Substitutions in an antibody Fv modelled against a UPF0102 protein

The target is UPF0102 protein J5692_05175 from Bacteroidales, possibly a single domain of it: MDATGKRGEDAAALWLESRGHSILSRNWRGGRVELDIVSIDPEGIHFVEVKSRTAPVMADPAVNVNYAKQQHLVAAARKWLKGNPAFGDHEIFFDIITVIFDHKETHINYYRQAFIPTYA

The starting Fv, with heavy chain (HC) and light chain (LC) each numbered sequentially: VH: QVQLQQSGPGLVKPSQTLSLTCTVAGGSGSSRRYFDSWIRQPAGKGLEWIGRIYNSGIINYNPSLKSRVTISVDTSKNQFSLRLSSVTAEDTAVYYCARLEVSRRGIEDWTEVWGKGTTVTVSS VL: AIRMTQSPSSLSASVGDRVTITCQASQDINNWRNWYQQKPGKAPKLLIYVTKYLQTGVPSRFSGSGFGTDFTFTISSLQPEDIATYYCQQTGEYTTTFGQGTKLEIK

Structure prediction before any mutation:
Amino acid sequence: MDATGKRGEDAAALWLESRGHSILSRNWRGGRVELDIVSIDPEGIHFVEVKSRTAPVMADPAVNVNYAKQQHLVAAARKWLKGNPAFGDHEIFFDIITVIFDHKETHINYYRQAFIPTYA
Amino acid sequence: QVQLQQSGPGLVKPSQTLSLTCTVAGGSGSSRRYFDSWIRQPAGKGLEWIGRIYNSGIINYNPSLKSRVTISVDTSKNQFSLRLSSVTAEDTAVYYCARLEVSRRGIEDWTEVWGKGTTVTVSS
Amino acid sequence: AIRMTQSPSSLSASVGDRVTITCQASQDINNWRNWYQQKPGKAPKLLIYVTKYLQTGVPSRFSGSGFGTDFTFTISSLQPEDIATYYCQQTGEYTTTFGQGTKLEIK
Repeated sequence: MDATGKRGEDAAALWLESRGHSILSRNWRGGRVELDIVSIDPEGIHFVEVKSRTAPVMADPAVNVNYAKQQHLVAAARKWLKGNPAFGDHEIFFDIITVIFDHKETHINYYRQAFIPTYA
Repeated sequence: QVQLQQSGPGLVKPSQTLSLTCTVAGGSGSSRRYFDSWIRQPAGKGLEWIGRIYNSGIINYNPSLKSRVTISVDTSKNQFSLRLSSVTAEDTAVYYCARLEVSRRGIEDWTEVWGKGTTVTVSS
Repeated sequence: AIRMTQSPSSLSASVGDRVTITCQASQDINNWRNWYQQKPGKAPKLLIYVTKYLQTGVPSRFSGSGFGTDFTFTISSLQPEDIATYYCQQTGEYTTTFGQGTKLEIK
């Protein structure tokens, strides 16, 4: 992960903690799949994808998750849950955080439940 | 409220198998997820995790002990057990069992209970 | 193998003091952190799970926080009954590892 990606993930993790999340995993790898951040809050488990950029940008990074990426994230989440059976009854969410570094400012947008998995 | 009762011999000869059992009382009827663990502590030293078994049946072992350790469950007796083979004096310790119950939703009200410990001495 | 290093290994403090114990993992964090108290002659007791959540019945003077490989346990105002050894633990997928412990004494 490059320096901008590391800064973005750190910012996202701190932001999530400020909003009542606790971090369960970061940069988790399960074979060929990976997850940026896994967090928990009162509603359940969040599989959070972090997208970071340095300004200037014309718009927020694309928050659409294409079908192939959705399939990879769902597969990663299943592997994570299999390895963490204590959380088998929790609701799960697939979220996006965008982080834009703009001079001395950091702009964070949180997209809770950026997609709902279709049947796999 | 869950209580854990430990049983098993306190003296084991070198090269034999250490066998300990933990009986769960007072907690039946809950549908909460849980896992049961074995932990040991040599006199005057820190805690060493041995392994755990989830109520789903998944087992994880400490890699340094994995070749000698077996954890098992007897659901009919509400018991889980530890077997440690080929013991040496280095296995002398207080052995604890513990159960962690995880809340059904969210993060609140996780509960962990420990047994009182069993002192096991490995000596000829 | 992941090592969990606690600092300090021992500590003397006065009643009413703020006490801080740190725990550092040797590798990147993939598992969450818990904190345990063990009084002499007794089994350990879970105080804090998943970084910052108190088990029911644990006094509010205990708190936890952490980020990355560095995690902190705090007693906001030390009480006489807090004499114990404190352990950090990492746990999650596959393995559990305890720190070496921090012995806390009252001056």

The structures and effects we will look at are computed predictions, plausible but untested by experiment.

Our first mutant changes T to N at LC position 91, a CDR-L3 residue with no steady target contact. It is predicted to bind far more weakly than the start, and the model cannot place it reliably. Contacts don't explain this; perhaps the threonine supports its loop. The start remains the running best.

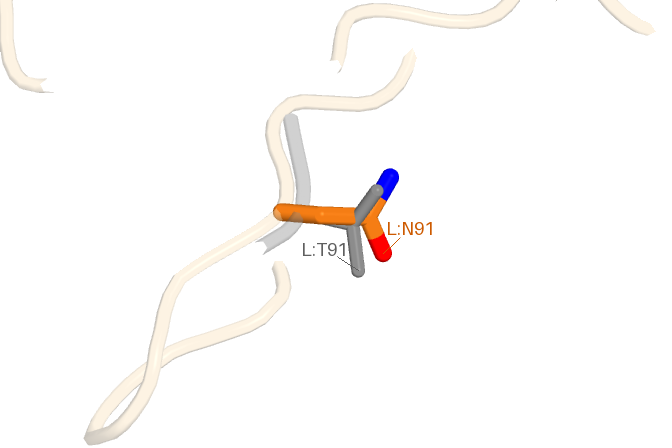
LC T91N on the earlier pose, with the old side chain gray, the new one orange, and no target residue (otherwise blue) near enough to draw. Throughout, dashed lines are the polar contacts of just the one model drawn; the description keeps to bonds found in a majority of the models.

Next come four substitutions: S to I at HC position 31, G to T at HC 106, D to L at LC 28, and V to I at LC 50. On the target, S31 grazes D89, the G106 backbone hydrogen-bonds to H90, D28 has no steady partner, and V50 brushes S22, L24 and I40. What follows for predicted binding is severe impairment. The pose is uncertain, and we cannot single out a cause.

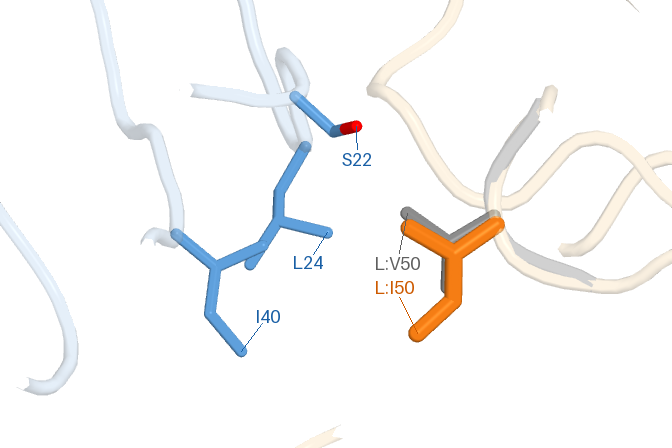
LC V50I on the earlier pose, with target S22, L24 and I40.

Now take I to F at HC position 107, where the CDR-H3 isoleucine rests against target I40. What this does to predicted binding is reduce it sharply. No dependable pose emerges. Both residues are hydrophobic, so the trouble may be fitting a broad, rigid ring into this spot.

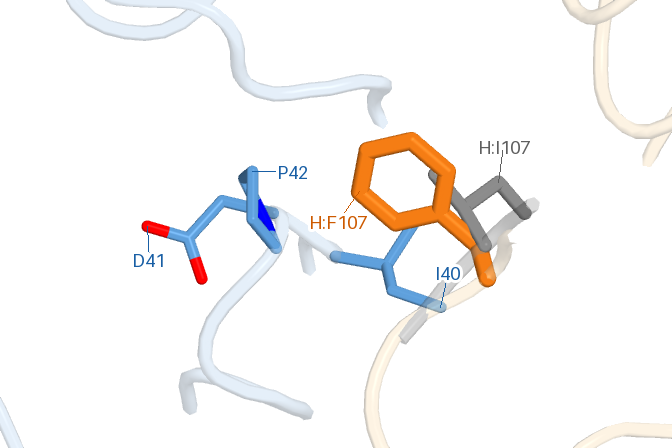
HC I107F, with target I40, D41 and P42.

The next mutant combines R to G at HC position 33 with N to S at LC 30, K to N at LC 52, and E to S at LC 93. R33 lies along the target's P85 to D89 loop and forms a salt bridge with D89. The LC residues hydrogen-bond to target S25, H21, and W28 and N84, respectively. The computed result is much weaker binding, with no clear placement. Shortening so many polar side chains probably removes too much anchoring.

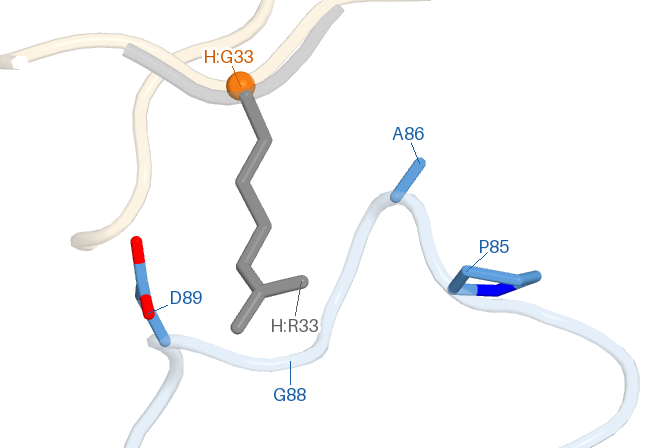
HC R33G on the earlier pose, with target P85, A86, G88 and D89.

Still working from the start, we try Y to E at HC position 54 and K to R at LC 52. The tyrosine leans on target P85, and the lysine hydrogen-bonds to the backbone of target H21. This mutant is predicted to be the stronger binder, and becomes the running best.

E54 still touches P85, while R52 hydrogen-bonds to the backbones of both E17 and H21 and lies against G20. HC F35 and W110 gain contacts with the target loop, though HC I58 loses P85 and LC E93 loses its bond to N84. Arginine's multiple donors plausibly suit the carbonyls at the end of the E17 helix, but we cannot divide the credit between the substitutions.

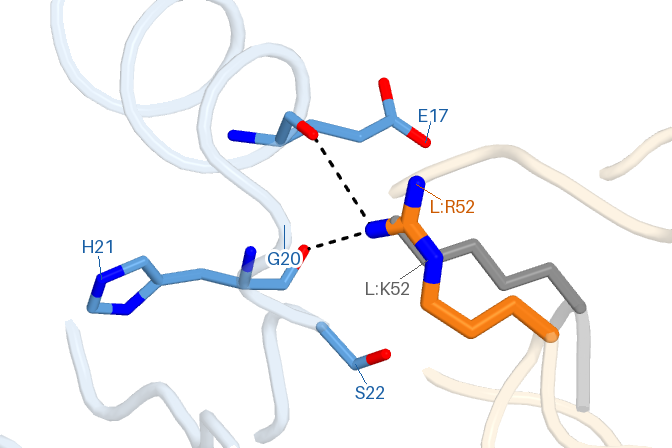
LC K52R, with target E17, G20, H21 and S22.

From here we change N to Q at LC position 31, which skims target I23 and L24. The predicted consequence is impaired binding, so we keep asparagine. Q31 makes a backbone-to-backbone hydrogen bond with L24, and LC N30 reaches target W28. These gains leave the decline unexplained.

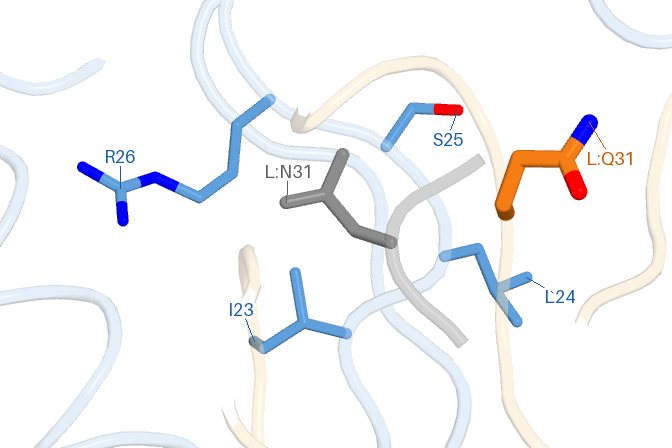
LC N31Q, with target I23, L24, S25 and R26.

Consider R to L at LC position 52, the arginine that engages target E17, G20 and H21. The substitution greatly reduces predicted binding and leaves the pose in doubt. Leucine's side chain cannot donate hydrogen bonds, which suggests that this site needs a polar partner.

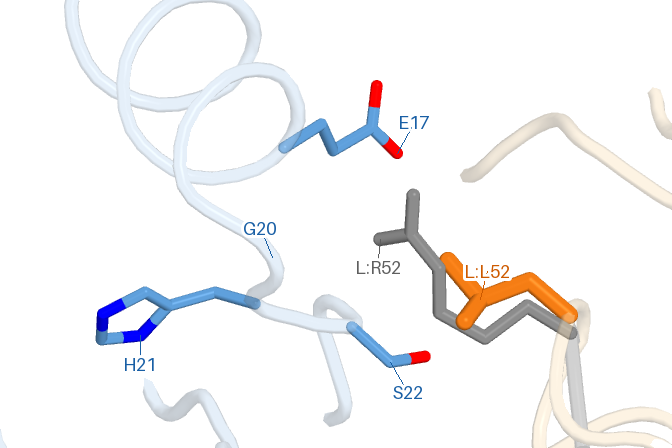
LC R52L, with target E17, G20, H21 and S22.

Now we combine S to T at HC position 103 with N to Q at LC 31, G to H at LC 92, and E to D at LC 93. S103 lightly touches target H90, N31 skims I23 and L24, G92 has no steady partner, and E93 sits against G83. Computed binding is far weaker, with no trustworthy pose. Q31 was unfavorable alone, but the other substitutions may add to the loss.

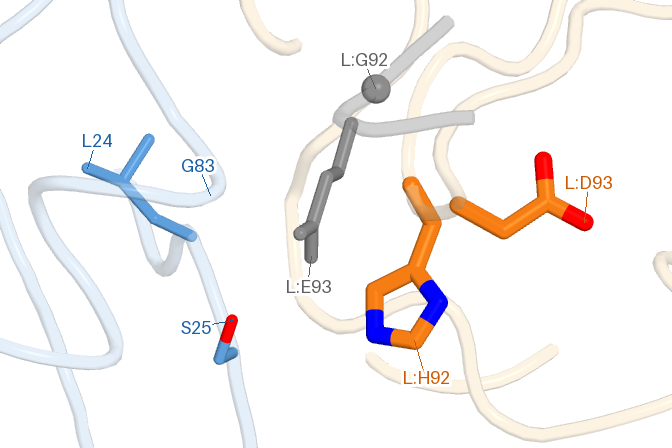
LC G92H and E93D on the earlier pose, with target L24, S25 and G83.

Another mutant changes E to I at HC position 54, in CDR-H2 against target P85. It is the weaker binder in the prediction, and is set aside. Isoleucine still meets P85, but HC V102 loses target A86. Extra hydrophobicity seems insufficient here, and the branched shape may nudge the target loop.

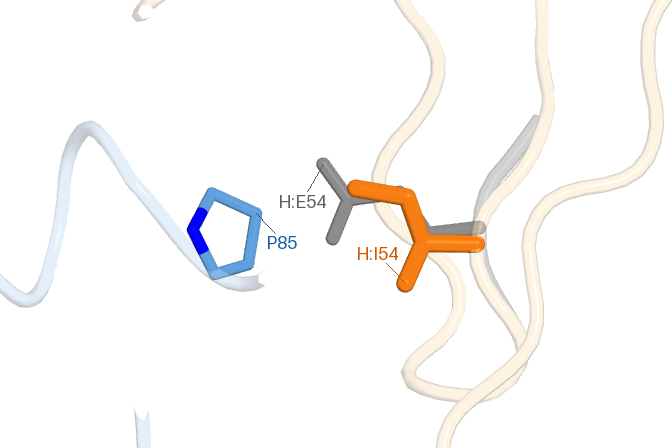
HC E54I, with target P85.

Then comes E to L at HC position 108, a CDR-H3 glutamate with no steady target contact. What follows is enhanced predicted binding, giving us a new running best. Leucine settles against target I40 and H90. The likely benefit is that an unpaired charge gives way to a side chain able to cover nonpolar surface.

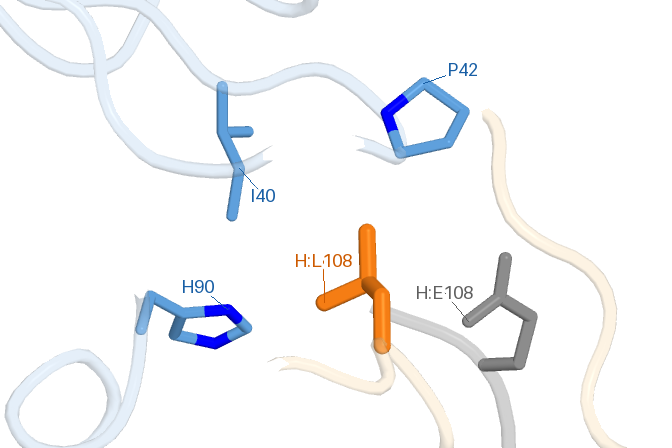
HC E108L, with target I40, P42 and H90.

We next try Y to N at LC position 53, where the CDR-L2 tyrosine only brushes target G20, S22 and I40 through P42. This cuts predicted binding steeply, and the model finds no convincing placement. Such light contacts hardly account for it, though the ring may provide broad coverage that asparagine cannot.

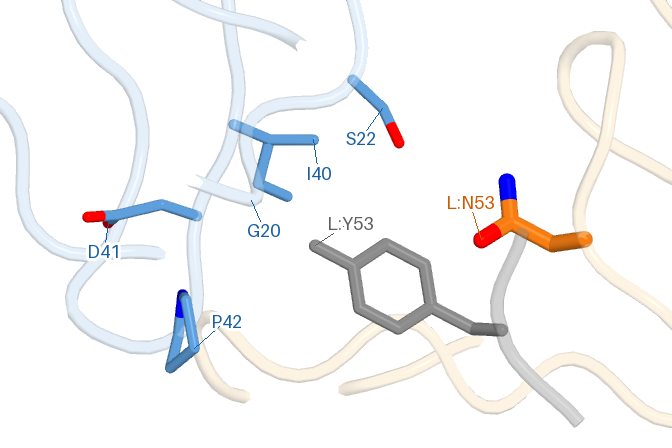
LC Y53N, with target G20, S22, I40, D41 and P42.

Here is R to G at HC position 33 on its own. In the running best, this CDR-H1 arginine lies against target G88 and pairs with the charge of D89. The calculation gives much weaker binding. Glycine makes no steady contact, the pose shifts, HC F35 loses P85, and HC W110 loses A86 and F87. The arginine apparently holds this whole target loop in register.

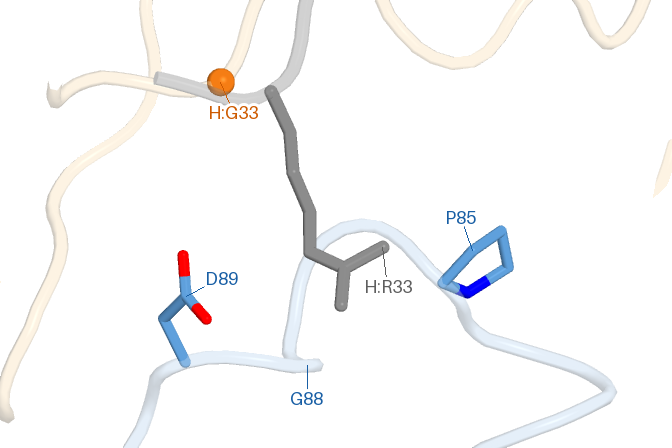
HC R33G, with target P85, G88 and D89.

The next substitution is T to Y at LC position 51, which just reaches target S22. This mutant is expected to be the weaker binder, so threonine stays. Tyrosine lies against S22 and hydrogen-bonds to E17 and the I23 backbone, and LC Y53 also engages S22. But LC N31 loses S25, and LC W32 trades L24 and F87 for A86. The new bonds may not repay that lost hydrophobic contact.

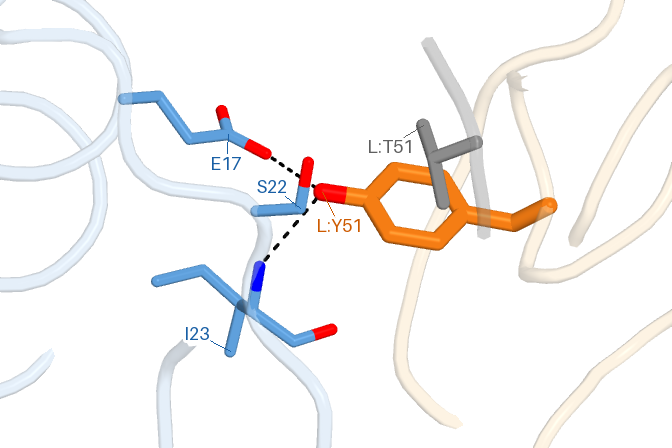
LC T51Y, with target E17, S22 and I23.

Now we make four HC substitutions: S to P at position 31, E back to Y at 54, S to D at 56, and D to G at 109. Of the old residues, only E54 steadily touches the target, at P85. Predicted binding is enhanced, and all four enter the running best.

Y54 and D56 both lie against P85, while P31 and G109 make no steady contact. HC R32 gains a salt bridge to target D89 and LC N30 meets R26, although HC F35 loses P85 and A86, and LC N31 loses I23. Proline and glycine may reshape their loops helpfully, but no substitution is tested alone.

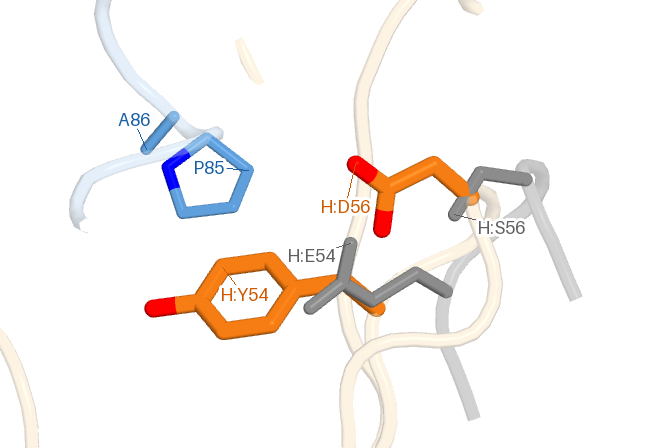
HC E54Y and S56D, with target P85 and A86.

On that design we change Y to R at HC position 54 and G to K at LC 92. The tyrosine rests on target P85, and the glycine grazes N84. Predicted binding drops drastically, and the pose becomes unreliable. Added positive charge near target K82, or crowding where glycine stood, could be responsible.

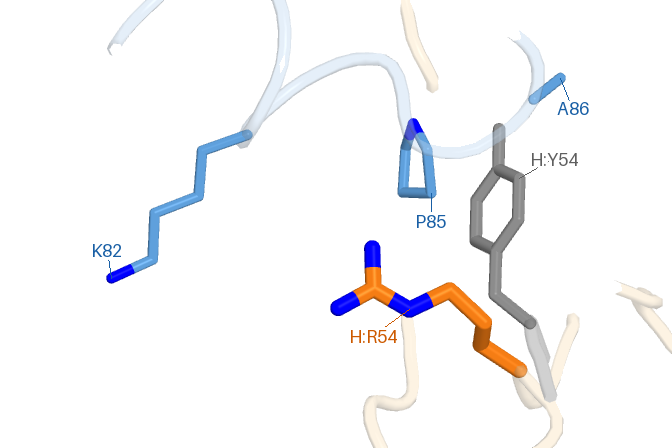
HC Y54R on the earlier pose, with target K82, P85 and A86.

We also try D to E at LC position 28 with R to D at LC 52. D28 glances off target R26, while R52 now adds an E17 salt bridge and an S22 hydrogen bond to its backbone contacts. The model gives far weaker binding and no settled pose. Aspartate facing E17 and backbone carbonyls is the likelier cause, though the pairing leaves that unproven.

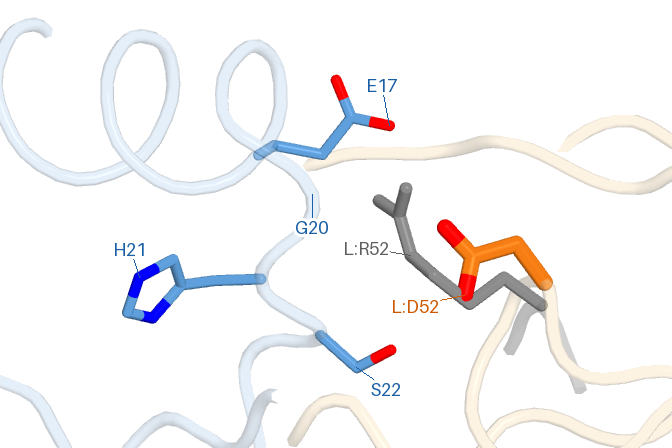
LC R52D on the earlier pose, with target E17, G20, H21 and S22.

The overall best carries HC S31P, S56D, E108L and D109G with LC K52R. It is predicted to bind far better than the start, through a confidently modelled interface.

Its sequence is: VH: QVQLQQSGPGLVKPSQTLSLTCTVAGGSGSPRRYFDSWIRQPAGKGLEWIGRIYNDGIINYNPSLKSRVTISVDTSKNQFSLRLSSVTAEDTAVYYCARLEVSRRGILGWTEVWGKGTTVTVSS VL: AIRMTQSPSSLSASVGDRVTITCQASQDINNWRNWYQQKPGKAPKLLIYVTRYLQTGVPSRFSGSGFGTDFTFTISSLQPEDIATYYCQQTGEYTTTFGQGTKLEIK

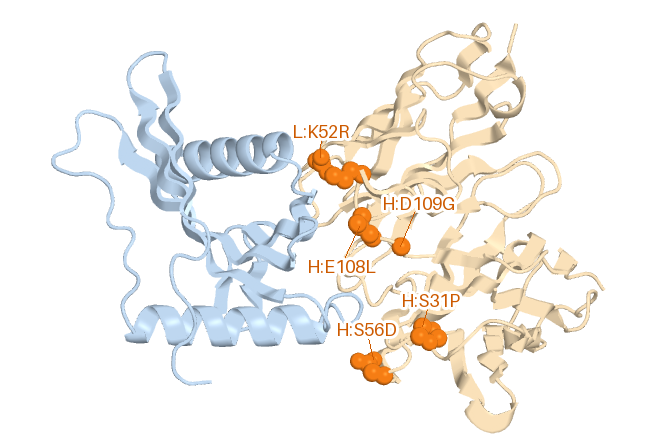
The final complex, with the target pale blue, the binder pale orange, and side chains that differ from the start as orange spheres.

So what does this target want? The predictions favor positive charge on both sides of the interface: HC R32 and R33 at target D89, and a long hydrogen-bond donor, LC R52, at target E17, H21 and S22.

They also favor well-fitted nonpolar surface. HC Y54 and I58, joined by D56, surround target P85, and HC V102 and W110 cover A86. W110 and LC W32 share F87, with W32 also on L24. HC I107 meets I40, and the framework residue LC F67 lies on the helix at A13 and L14. Leucine is preferred to glutamate at HC 108, although its contacts are not prominent in the final model. LC N30 and E93 supply hydrogen bonds to target R26 and W28.

The predictions argue against stripping the charge from HC 33 or LC 52, placing phenylalanine at HC 107 or isoleucine at HC 54, enlarging LC N31 or T51, and replacing LC Y53 or T91 with asparagine. Here, a residue with little target contact can still matter, and a new hydrogen bond need not improve predicted binding.